Engineer: The target is an FHA domain-containing protein from Hyphomicrobiales, and the binder is a 116-residue nanobody, numbered sequentially rather than by an antibody scheme.

Target sequence: MLPHVTLTLARGPDFPDGSVDRGYEIDAPLDADGQLDPALWLEQRVHCRVRRFWLGEPNRDGRLVHRQGGFGGGTWLIDYDDRTTDDDEPGYRLGSHRFIKGEYVSIRDDDTMRTFRVSHVRRS

Starting nanobody: QLQLVESGGGLVQAGGSMRLSCAASGSLIGYIVGWHRQAPGKQRELVAAIYDVITAYDDSVKGRFTISRDNTKNTVYLQMNSLKVEDTAVYYCARQHYTSDEWDYWGQGTQVTVSS

A model of the two together, with the target as the first chain:
């Protein structure tokens, strides 16, 4: 139903060649332009699943959430299932990016801002 | 303790209009508010949802129902137009935190009956 997006780690200081074994799988509420759509998210939010995969670490599963308000009018976050009740907010993540094969997305991953390439987009 | 109180239900003829209200005793900031309905013998279904200014609707009611909120009154409304016999149900309001998959508090419901 939702598009399935694969993001893989782009080239950077820690990984000069990037990595296909490090990234995200996202069932994403995308509009026709490949941008995240808050209204579609509200309709489909239970299906907006996220999996972080990182070679050598256990997978982390969560959901994509949209927080209204605050700086910039709204923020897209990853709310991991293992987030404790002591956390003030879900993690800091996506901005205004197009989820189209070959485009790039920046995500805060373990307190580091990292760049990922959209490697695959599958329409279900 | 938070309370959600529905009002506005009743009997209406097909083609008519009705407005439901869901009054909250506390702030709804950070919450999605949904109107749900349950017809006899059917499962409860989400009809419309509002999260701040973002709205969503079930396909069966798009163009006929409008959800809105009045932040000064902590009240969410469901305006139902062009009512059909198939809209007959008990209507419930509920809230859900934007980080949750669960509706954590429900009103008692209000009956809407649409006669042909």
């Amino acid at each position: 139903m939702l598009p399935h997006v694969t993001l893989t780690l782009a080239r950077g200081p820690d990984f000069p060649d990037g990595s296909v074994d490090r990234g995200y799988e996202i069932d994403a509420p995308l509009d026709a332009d490949g941008q995240l759509d808050p209204a579609l998210w509200l309709e489909q939010r239970v299906h907006c699943r996220v999996r972080r995969f990182w070679l050598g670490e256990p997978n982390r599963d969560g959901r994509l959430v949209h927080r209204q308000g605050g700086f910039g009018g709204g923020t897209w976050l990853i709310d991991y299932d293992d987030r404790t009740t002591d956390d003030d907010e879900p993690g800091y993540r996506l901005g205004s990016h197009r989820f189209i094969k070959g485009e790039y997305v920046s995500i805060r991953d373990d307190d580091t801002m990292r760049t990922f390439r959209v490697s695959h987009v599958r329409r279900s | 303790q938070l309370q959600l109180v529905e009002s506005g239900g009743g009997l209406v003829q097909a083609g008519g209009s009705m407005r439901l209200s869901c009054a909250a005793s506390g702030s709804l900031i950070g919450y999605i508010v949904g109107w749900h309905r349950q017809a006899p013998g059917k499962q409860r279904e989400l009809v419309a949802a509002i999260y701040d200014v973002i709205t969503a609707y079930d396909d069966s009611v798009k163009g006929r129902f409008t959800i809105s909120r009045d932040n000064t009154k902590n009240t969410v409304y469901l305006q139902m137009n062009s009512l059909k016999v198939e809209d007959t149900a008990v209507y419930y309001c509920a809230r859900q935190h934007y980080t949750s998959d669960e509706w954590d508090y429900w009103g008692q419901g209000t009956q809407v009956t649409v006669s042909s």

What site does the nanobody cover?

Analyst: The target offers a helical stretch, including Pro38, Ala39, Trp41, Leu42, Arg45 and Val46, beside a strand carrying Arg63, Val65, His66, Arg67 and Gln68. The nanobody meets them mainly with its CDR2 and CDR3 loops. Every structure and outcome here is a computed prediction, with no lab measurement behind it.

Engineer: Take the start as the working design, replaced whenever a variant beats it. What does Ile32→Leu do to the strength of the complex?

Analyst: It is predicted to weaken it greatly. Binder Ile32, in CDR1, rests against target Leu42 and Arg45, and with leucine the nanobody cannot be placed reliably. The two side chains are the same size but branch differently, which suggests that shape matters here.

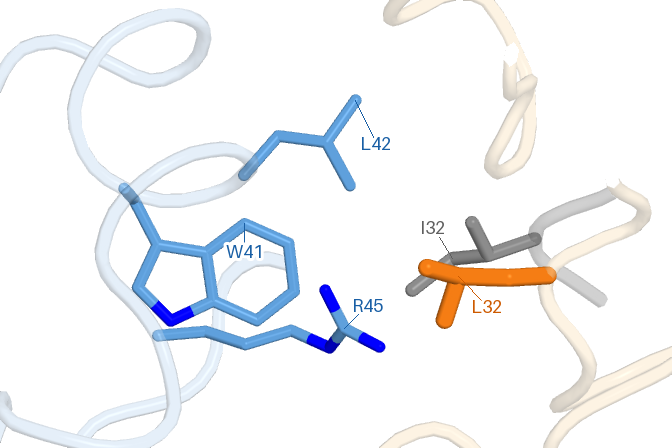
Ile32→Leu beside target Trp41, Leu42 and Arg45, with the old side chain gray, the new one orange and target residues blue. In every panel, a dashed line is a polar contact in that particular model; the discussion ignores those that don't recur across predictions.

Engineer: Does Ile32→Gln/Tyr51→Gln confer improved recognition of the target?

Analyst: No, predicted recognition worsens sharply. Binder Tyr51, in CDR2, lies against target Trp41, Leu42 and Gln68 and hydrogen-bonds to the backbone of His66 and Gln68. The variant has no dependable binding arrangement. Polar glutamines probably suit the surface around target Leu42 poorly, though their effects cannot be separated.

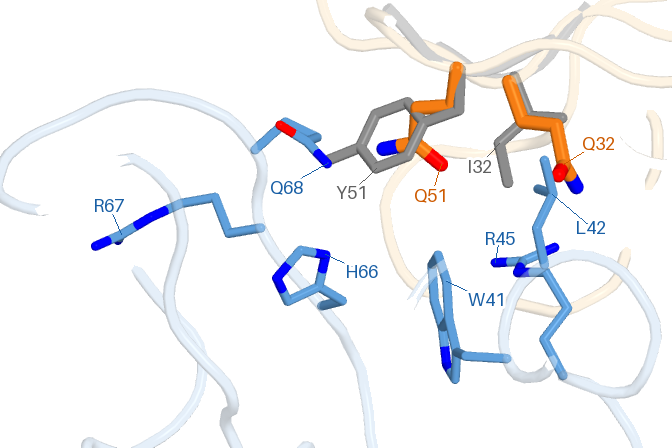
Ile32→Gln/Tyr51→Gln laid onto the working design's pose, near target Trp41, Leu42, Arg45 and Gln68.

Engineer: Will Tyr51→Leu let the binder engage the target more strongly?

Analyst: No, far less strongly in the prediction, which settles on no clear placement. Leucine is hydrophobic, but lacks the ring that lies against target Trp41 and Leu42 and has no hydroxyl to offer the strand's backbone. Hydrophobicity alone seems insufficient.

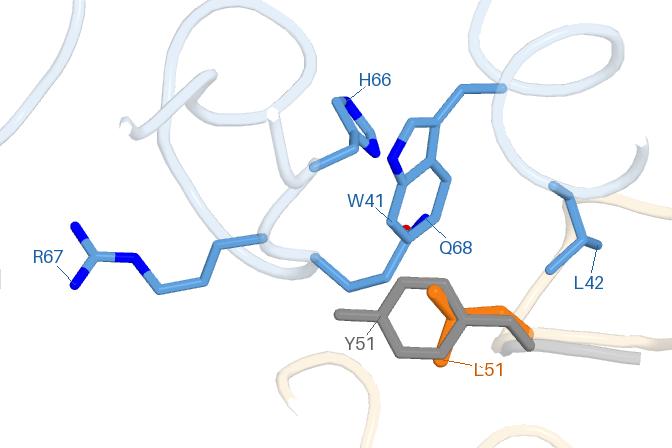
Tyr51→Leu among target Trp41, Leu42, His66 and Gln68.

Engineer: Tell me plainly whether Thr99→Trp/Asp101→Trp helps or harms binding.

Analyst: It harms predicted binding. In CDR3, binder Thr99 touches target Pro90 and makes a backbone hydrogen bond to target Arg63, with which binder Asp101 forms a salt bridge. With both tryptophans the complex becomes uncertain. Two bulky rings may crowd the loop, but neither can be singled out.

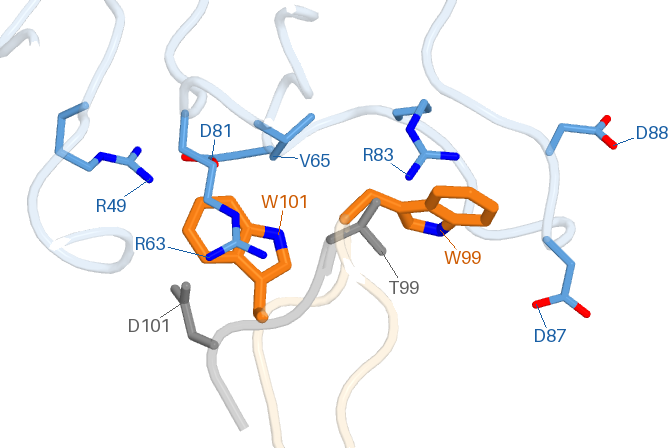
Thr99→Trp/Asp101→Trp near target Arg49, Arg63, Val65 and Arg83.

Engineer: What does Ile32→Phe/Tyr98→Asp do to the complex's strength?

Analyst: It weakens the modelled complex severely, leaving no trustworthy geometry. Binder Tyr98 lies across target Val65, His66 and Arg67, and hydrogen-bonds to Glu89 and, through its backbone, Arg45. Aspartate probably cannot cover that strand, while phenylalanine may overfill the space beside target Leu42. Either or both could be responsible.

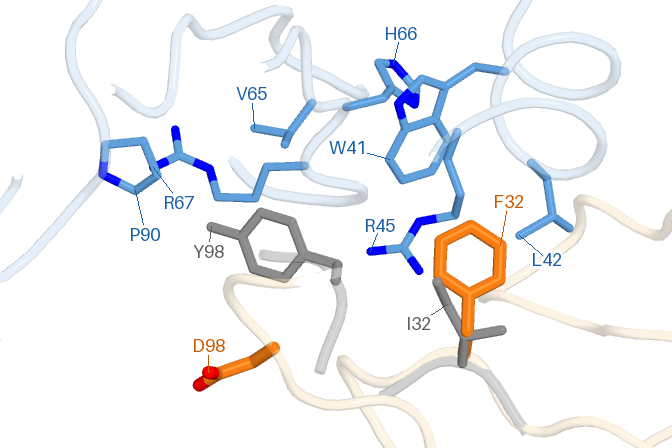
Ile32→Phe/Tyr98→Asp laid onto the working design's pose, near target Leu42, Arg45, Val65, His66 and Arg67.

Engineer: Does Asp101→Ile improve recognition of the target?

Analyst: Yes, predicted recognition improves. The binder gives up its salt bridge to target Arg63, and isoleucine nestles against both that arginine and target Val46. Arginine has a hydrocarbon stem, and covering it along with the valine may be worth more than pairing charges. Ile101 enters the working design.

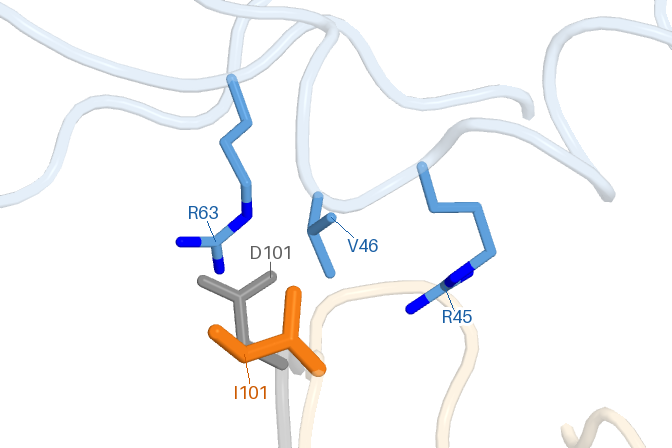
Asp101→Ile beside target Arg45, Val46 and Arg63.

Engineer: Will Asp52→Gly let the binder engage more strongly?

Analyst: Yes, more strongly, as modelled. Binder Asp52 leans on target Gln68, whereas glycine hydrogen-bonds to it through the backbone. Glycine allows backbone angles that other residues resist, which may let CDR2 settle into that bond. The working design now carries Gly52 and Ile101.

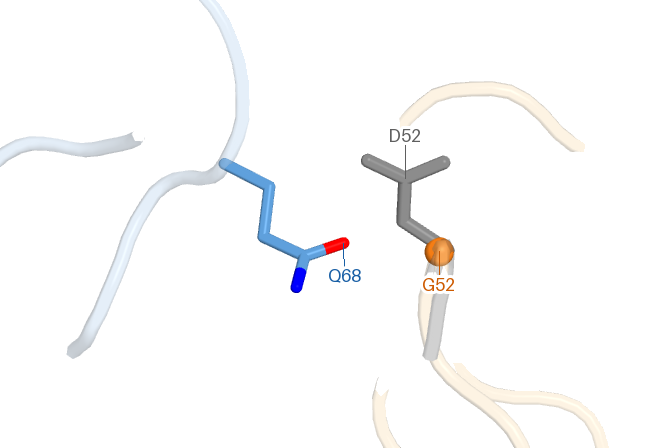
Asp52→Gly next to target Gln68.

Engineer: Does Tyr51→Thr/Ile101→Glu help or harm binding?

Analyst: It harms predicted binding badly, and the nanobody's position becomes unclear. Threonine is probably too short to span target Trp41, Leu42, His66 and Gln68 as tyrosine does, and glutamate puts a charge where isoleucine meets target Val46. How the loss divides between them is unknown.

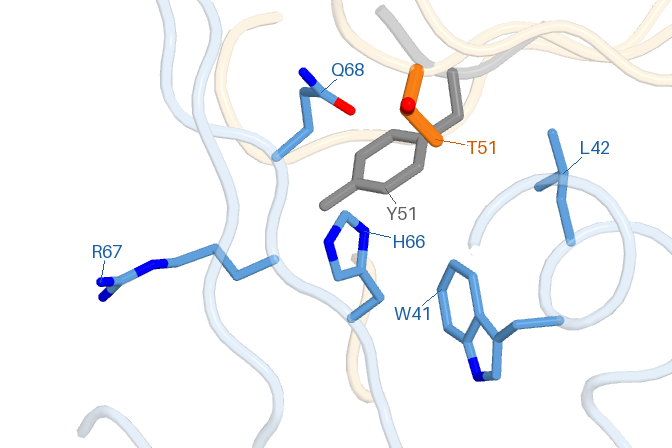
Tyr51→Thr with target Trp41, Leu42, His66 and Gln68.

Engineer: What does Thr99→Phe do to the strength of the complex?

Analyst: It weakens it, by the prediction. Binder position 99 trades its contact with target Pro90 for a backbone hydrogen bond to Arg63, while neighbouring binder Tyr98 loses its backbone bond to target Arg45. The larger side chain may shift the loop at its neighbour's expense.

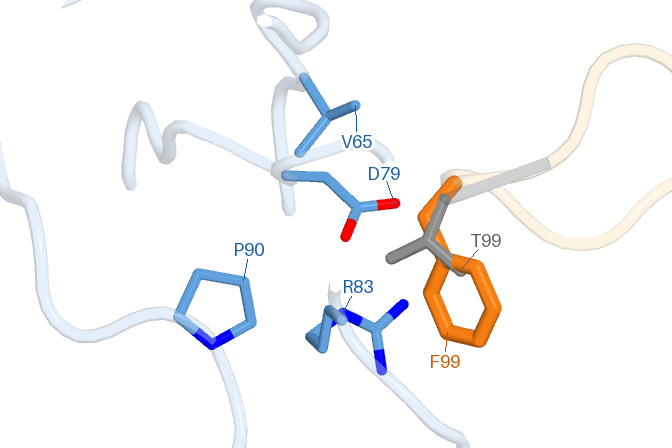
Thr99→Phe near target Val65, Asp79, Arg83 and Pro90.

Engineer: Does Ile54→Arg confer better recognition?

Analyst: No, computed recognition is much worse. Binder Ile54, in CDR2, sits against target Pro38, Ala39, Leu42 and Gln68, and with arginine no reliable complex emerges. A long, charged side chain is probably a poor match for this mostly nonpolar patch.

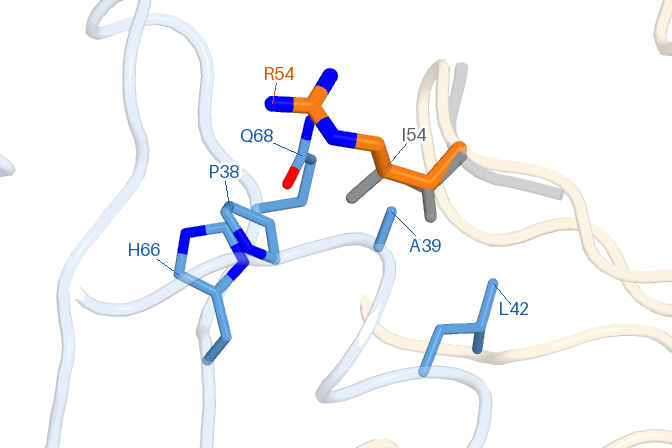
Ile54→Arg beside target Pro38, Ala39, Leu42 and Gln68.

Engineer: Will Tyr98→Trp/Ile101→Gln make the binder engage more strongly?

Analyst: No, it is expected to engage far less strongly. Tryptophan still covers target Val65, His66 and Arg67 and also reaches Leu77, but the backbone bond to Arg45 goes. Glutamine keeps target Arg63 and loses Val46. Binder Thr99 gains a backbone bond to target Arg63, while binder Asp59 comes close to target Glu43, another negative charge. The lost contacts and that repulsion plausibly outweigh the gains.

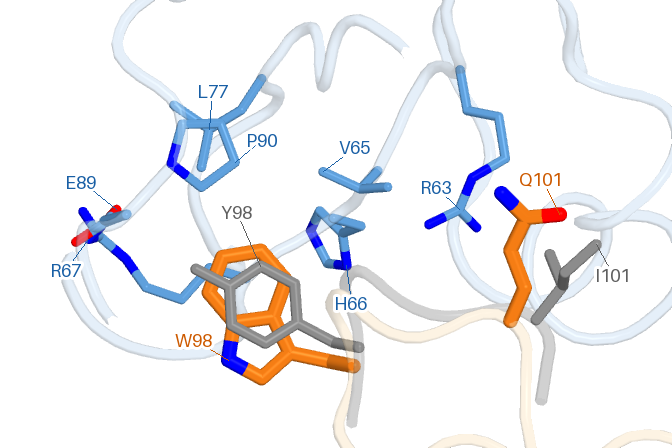
Tyr98→Trp/Ile101→Gln with target Arg63, Val65, His66, Arg67 and Leu77.

Engineer: Tell me plainly whether Tyr51→Phe/Thr55→Met helps or harms.

Analyst: It harms computed binding. Phenylalanine stays against target Trp41, Leu42 and Gln68, but the hydrogen bonds to the target backbone disappear, as does binder Gly52's bond to Gln68. Binder position 55 only grazes the helix with either side chain. That points toward the missing hydroxyl, although this pair does not isolate it.

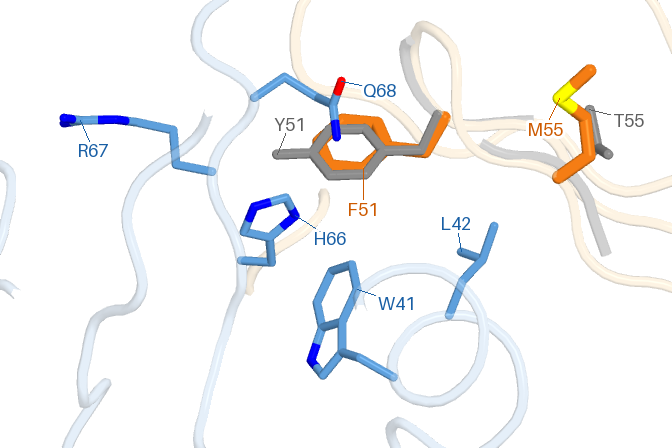
Tyr51→Phe/Thr55→Met near target Trp41, Leu42, His66 and Gln68.

Engineer: How does Ala56→Ser/Tyr98→Ala affect the strength of the complex?

Analyst: It weakens the predicted complex greatly. Serine, in CDR2, keeps alanine's contacts with target Leu42 and Glu43. Binder Ala98 retains the backbone bond to target Arg45 but leaves Val65, His66 and Arg67 uncovered, and binder Gly52 loses its bond to target Gln68. Removing the ring is the likelier cause, though serine may contribute.

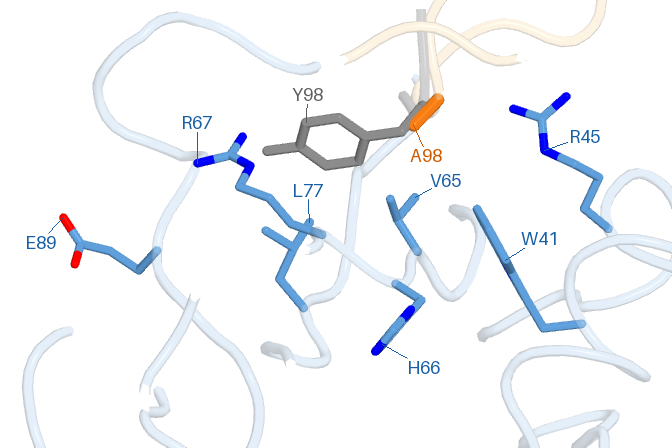
Tyr98→Ala beside target Arg45, Val65, His66 and Arg67.

Engineer: Does Tyr51→Ile confer improved recognition?

Analyst: No, modelled recognition worsens. Isoleucine still meets target Leu42 and Gln68 but misses Trp41 and His66 and makes no hydrogen bonds to the strand. Binder Gly52's bond to target Gln68 goes too, suggesting that tyrosine also helps hold the adjacent backbone in place.

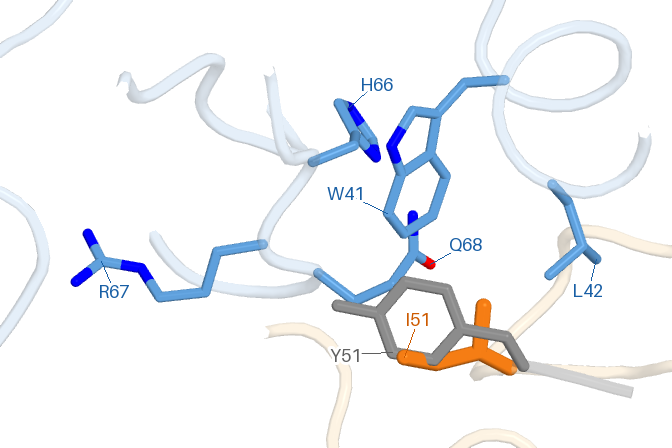
Tyr51→Ile among target Trp41, Leu42, His66 and Gln68.

Engineer: Will Ile54→Phe/Ile101→Ala let the binder hold the target more strongly?

Analyst: No, less strongly, according to the prediction. Phenylalanine loses target Leu42 despite its size, while alanine loses target Val46 and only brushes Arg63. Binder Thr99 gains a backbone bond to that arginine, but binder Tyr98 and Ser100 lose theirs to target Arg45. One side chain may be too bulky and the other too small.

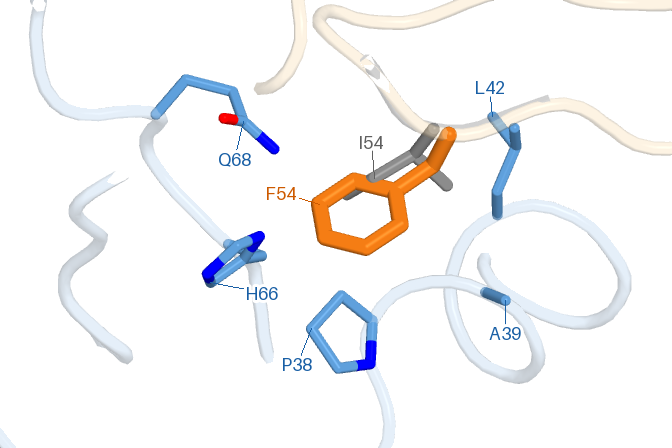
Ile54→Phe near target Pro38, Ala39, Leu42 and Gln68.

Engineer: Tell me whether Ile54→Val/Ile101→Leu helps or harms binding.

Analyst: It helps predicted binding. Valine keeps target Pro38, Ala39 and Leu42 while releasing Gln68. Leucine adds target Arg45 to the contacts with Val46 and Arg63, and binder Thr99 gains a backbone bond to Arg63. These hydrophobic swaps seem to refine the fit, with the credit belonging to the pair. Both enter the working design.

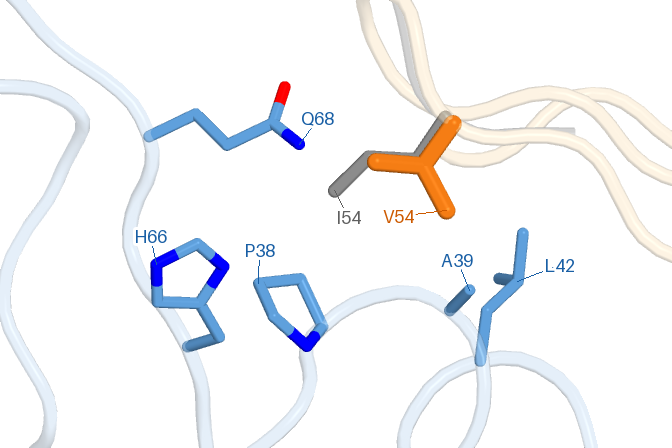
Ile54→Val beside target Pro38, Ala39, Leu42 and Gln68.

Engineer: Which design ranks highest overall?

Analyst: The one carrying Asp52→Gly/Ile54→Val/Asp101→Leu. It is predicted to bind far better than the start, with a confidently modelled interface.

Its sequence: QLQLVESGGGLVQAGGSMRLSCAASGSLIGYIVGWHRQAPGKQRELVAAIYGVVTAYDDSVKGRFTISRDNTKNTVYLQMNSLKVEDTAVYYCARQHYTSLEWDYWGQGTQVTVSS

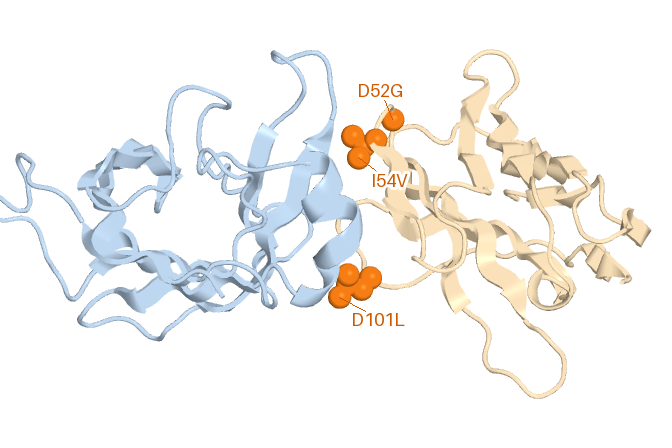
The whole final complex, with the target pale blue, the binder pale orange and side chains that differ from the start as orange spheres.

Engineer: What does this target want from a binder?

Analyst: The predictions favor two tyrosines along the target strand. Binder Tyr51 combines a ring against target Trp41 and Leu42 with hydrogen bonds to the backbone of His66 and Gln68, and binder Tyr98 covers target Val65 through Arg67. Every design replacing either ranks lower, although Tyr98 changes only alongside other mutations.

Along the helix, they favor moderately sized aliphatic side chains: binder Ile32 against target Leu42 and Arg45, binder Val54 against target Pro38, Ala39 and Leu42, and leucine or isoleucine at binder 101 against target Val46 and Arg63. Hydrogen bonds complete the interface, from binder Gly52 to target Gln68, binder Thr99 to target Arg63, and binder Gln96, Tyr98 and Ser100 to target Arg45. All of these but Gln96's use the binder's backbone, so loop shape probably matters.

They disfavor arginine at binder 54, large aromatics at 99, a return to aspartate at 101, and even the modest change to leucine at 32.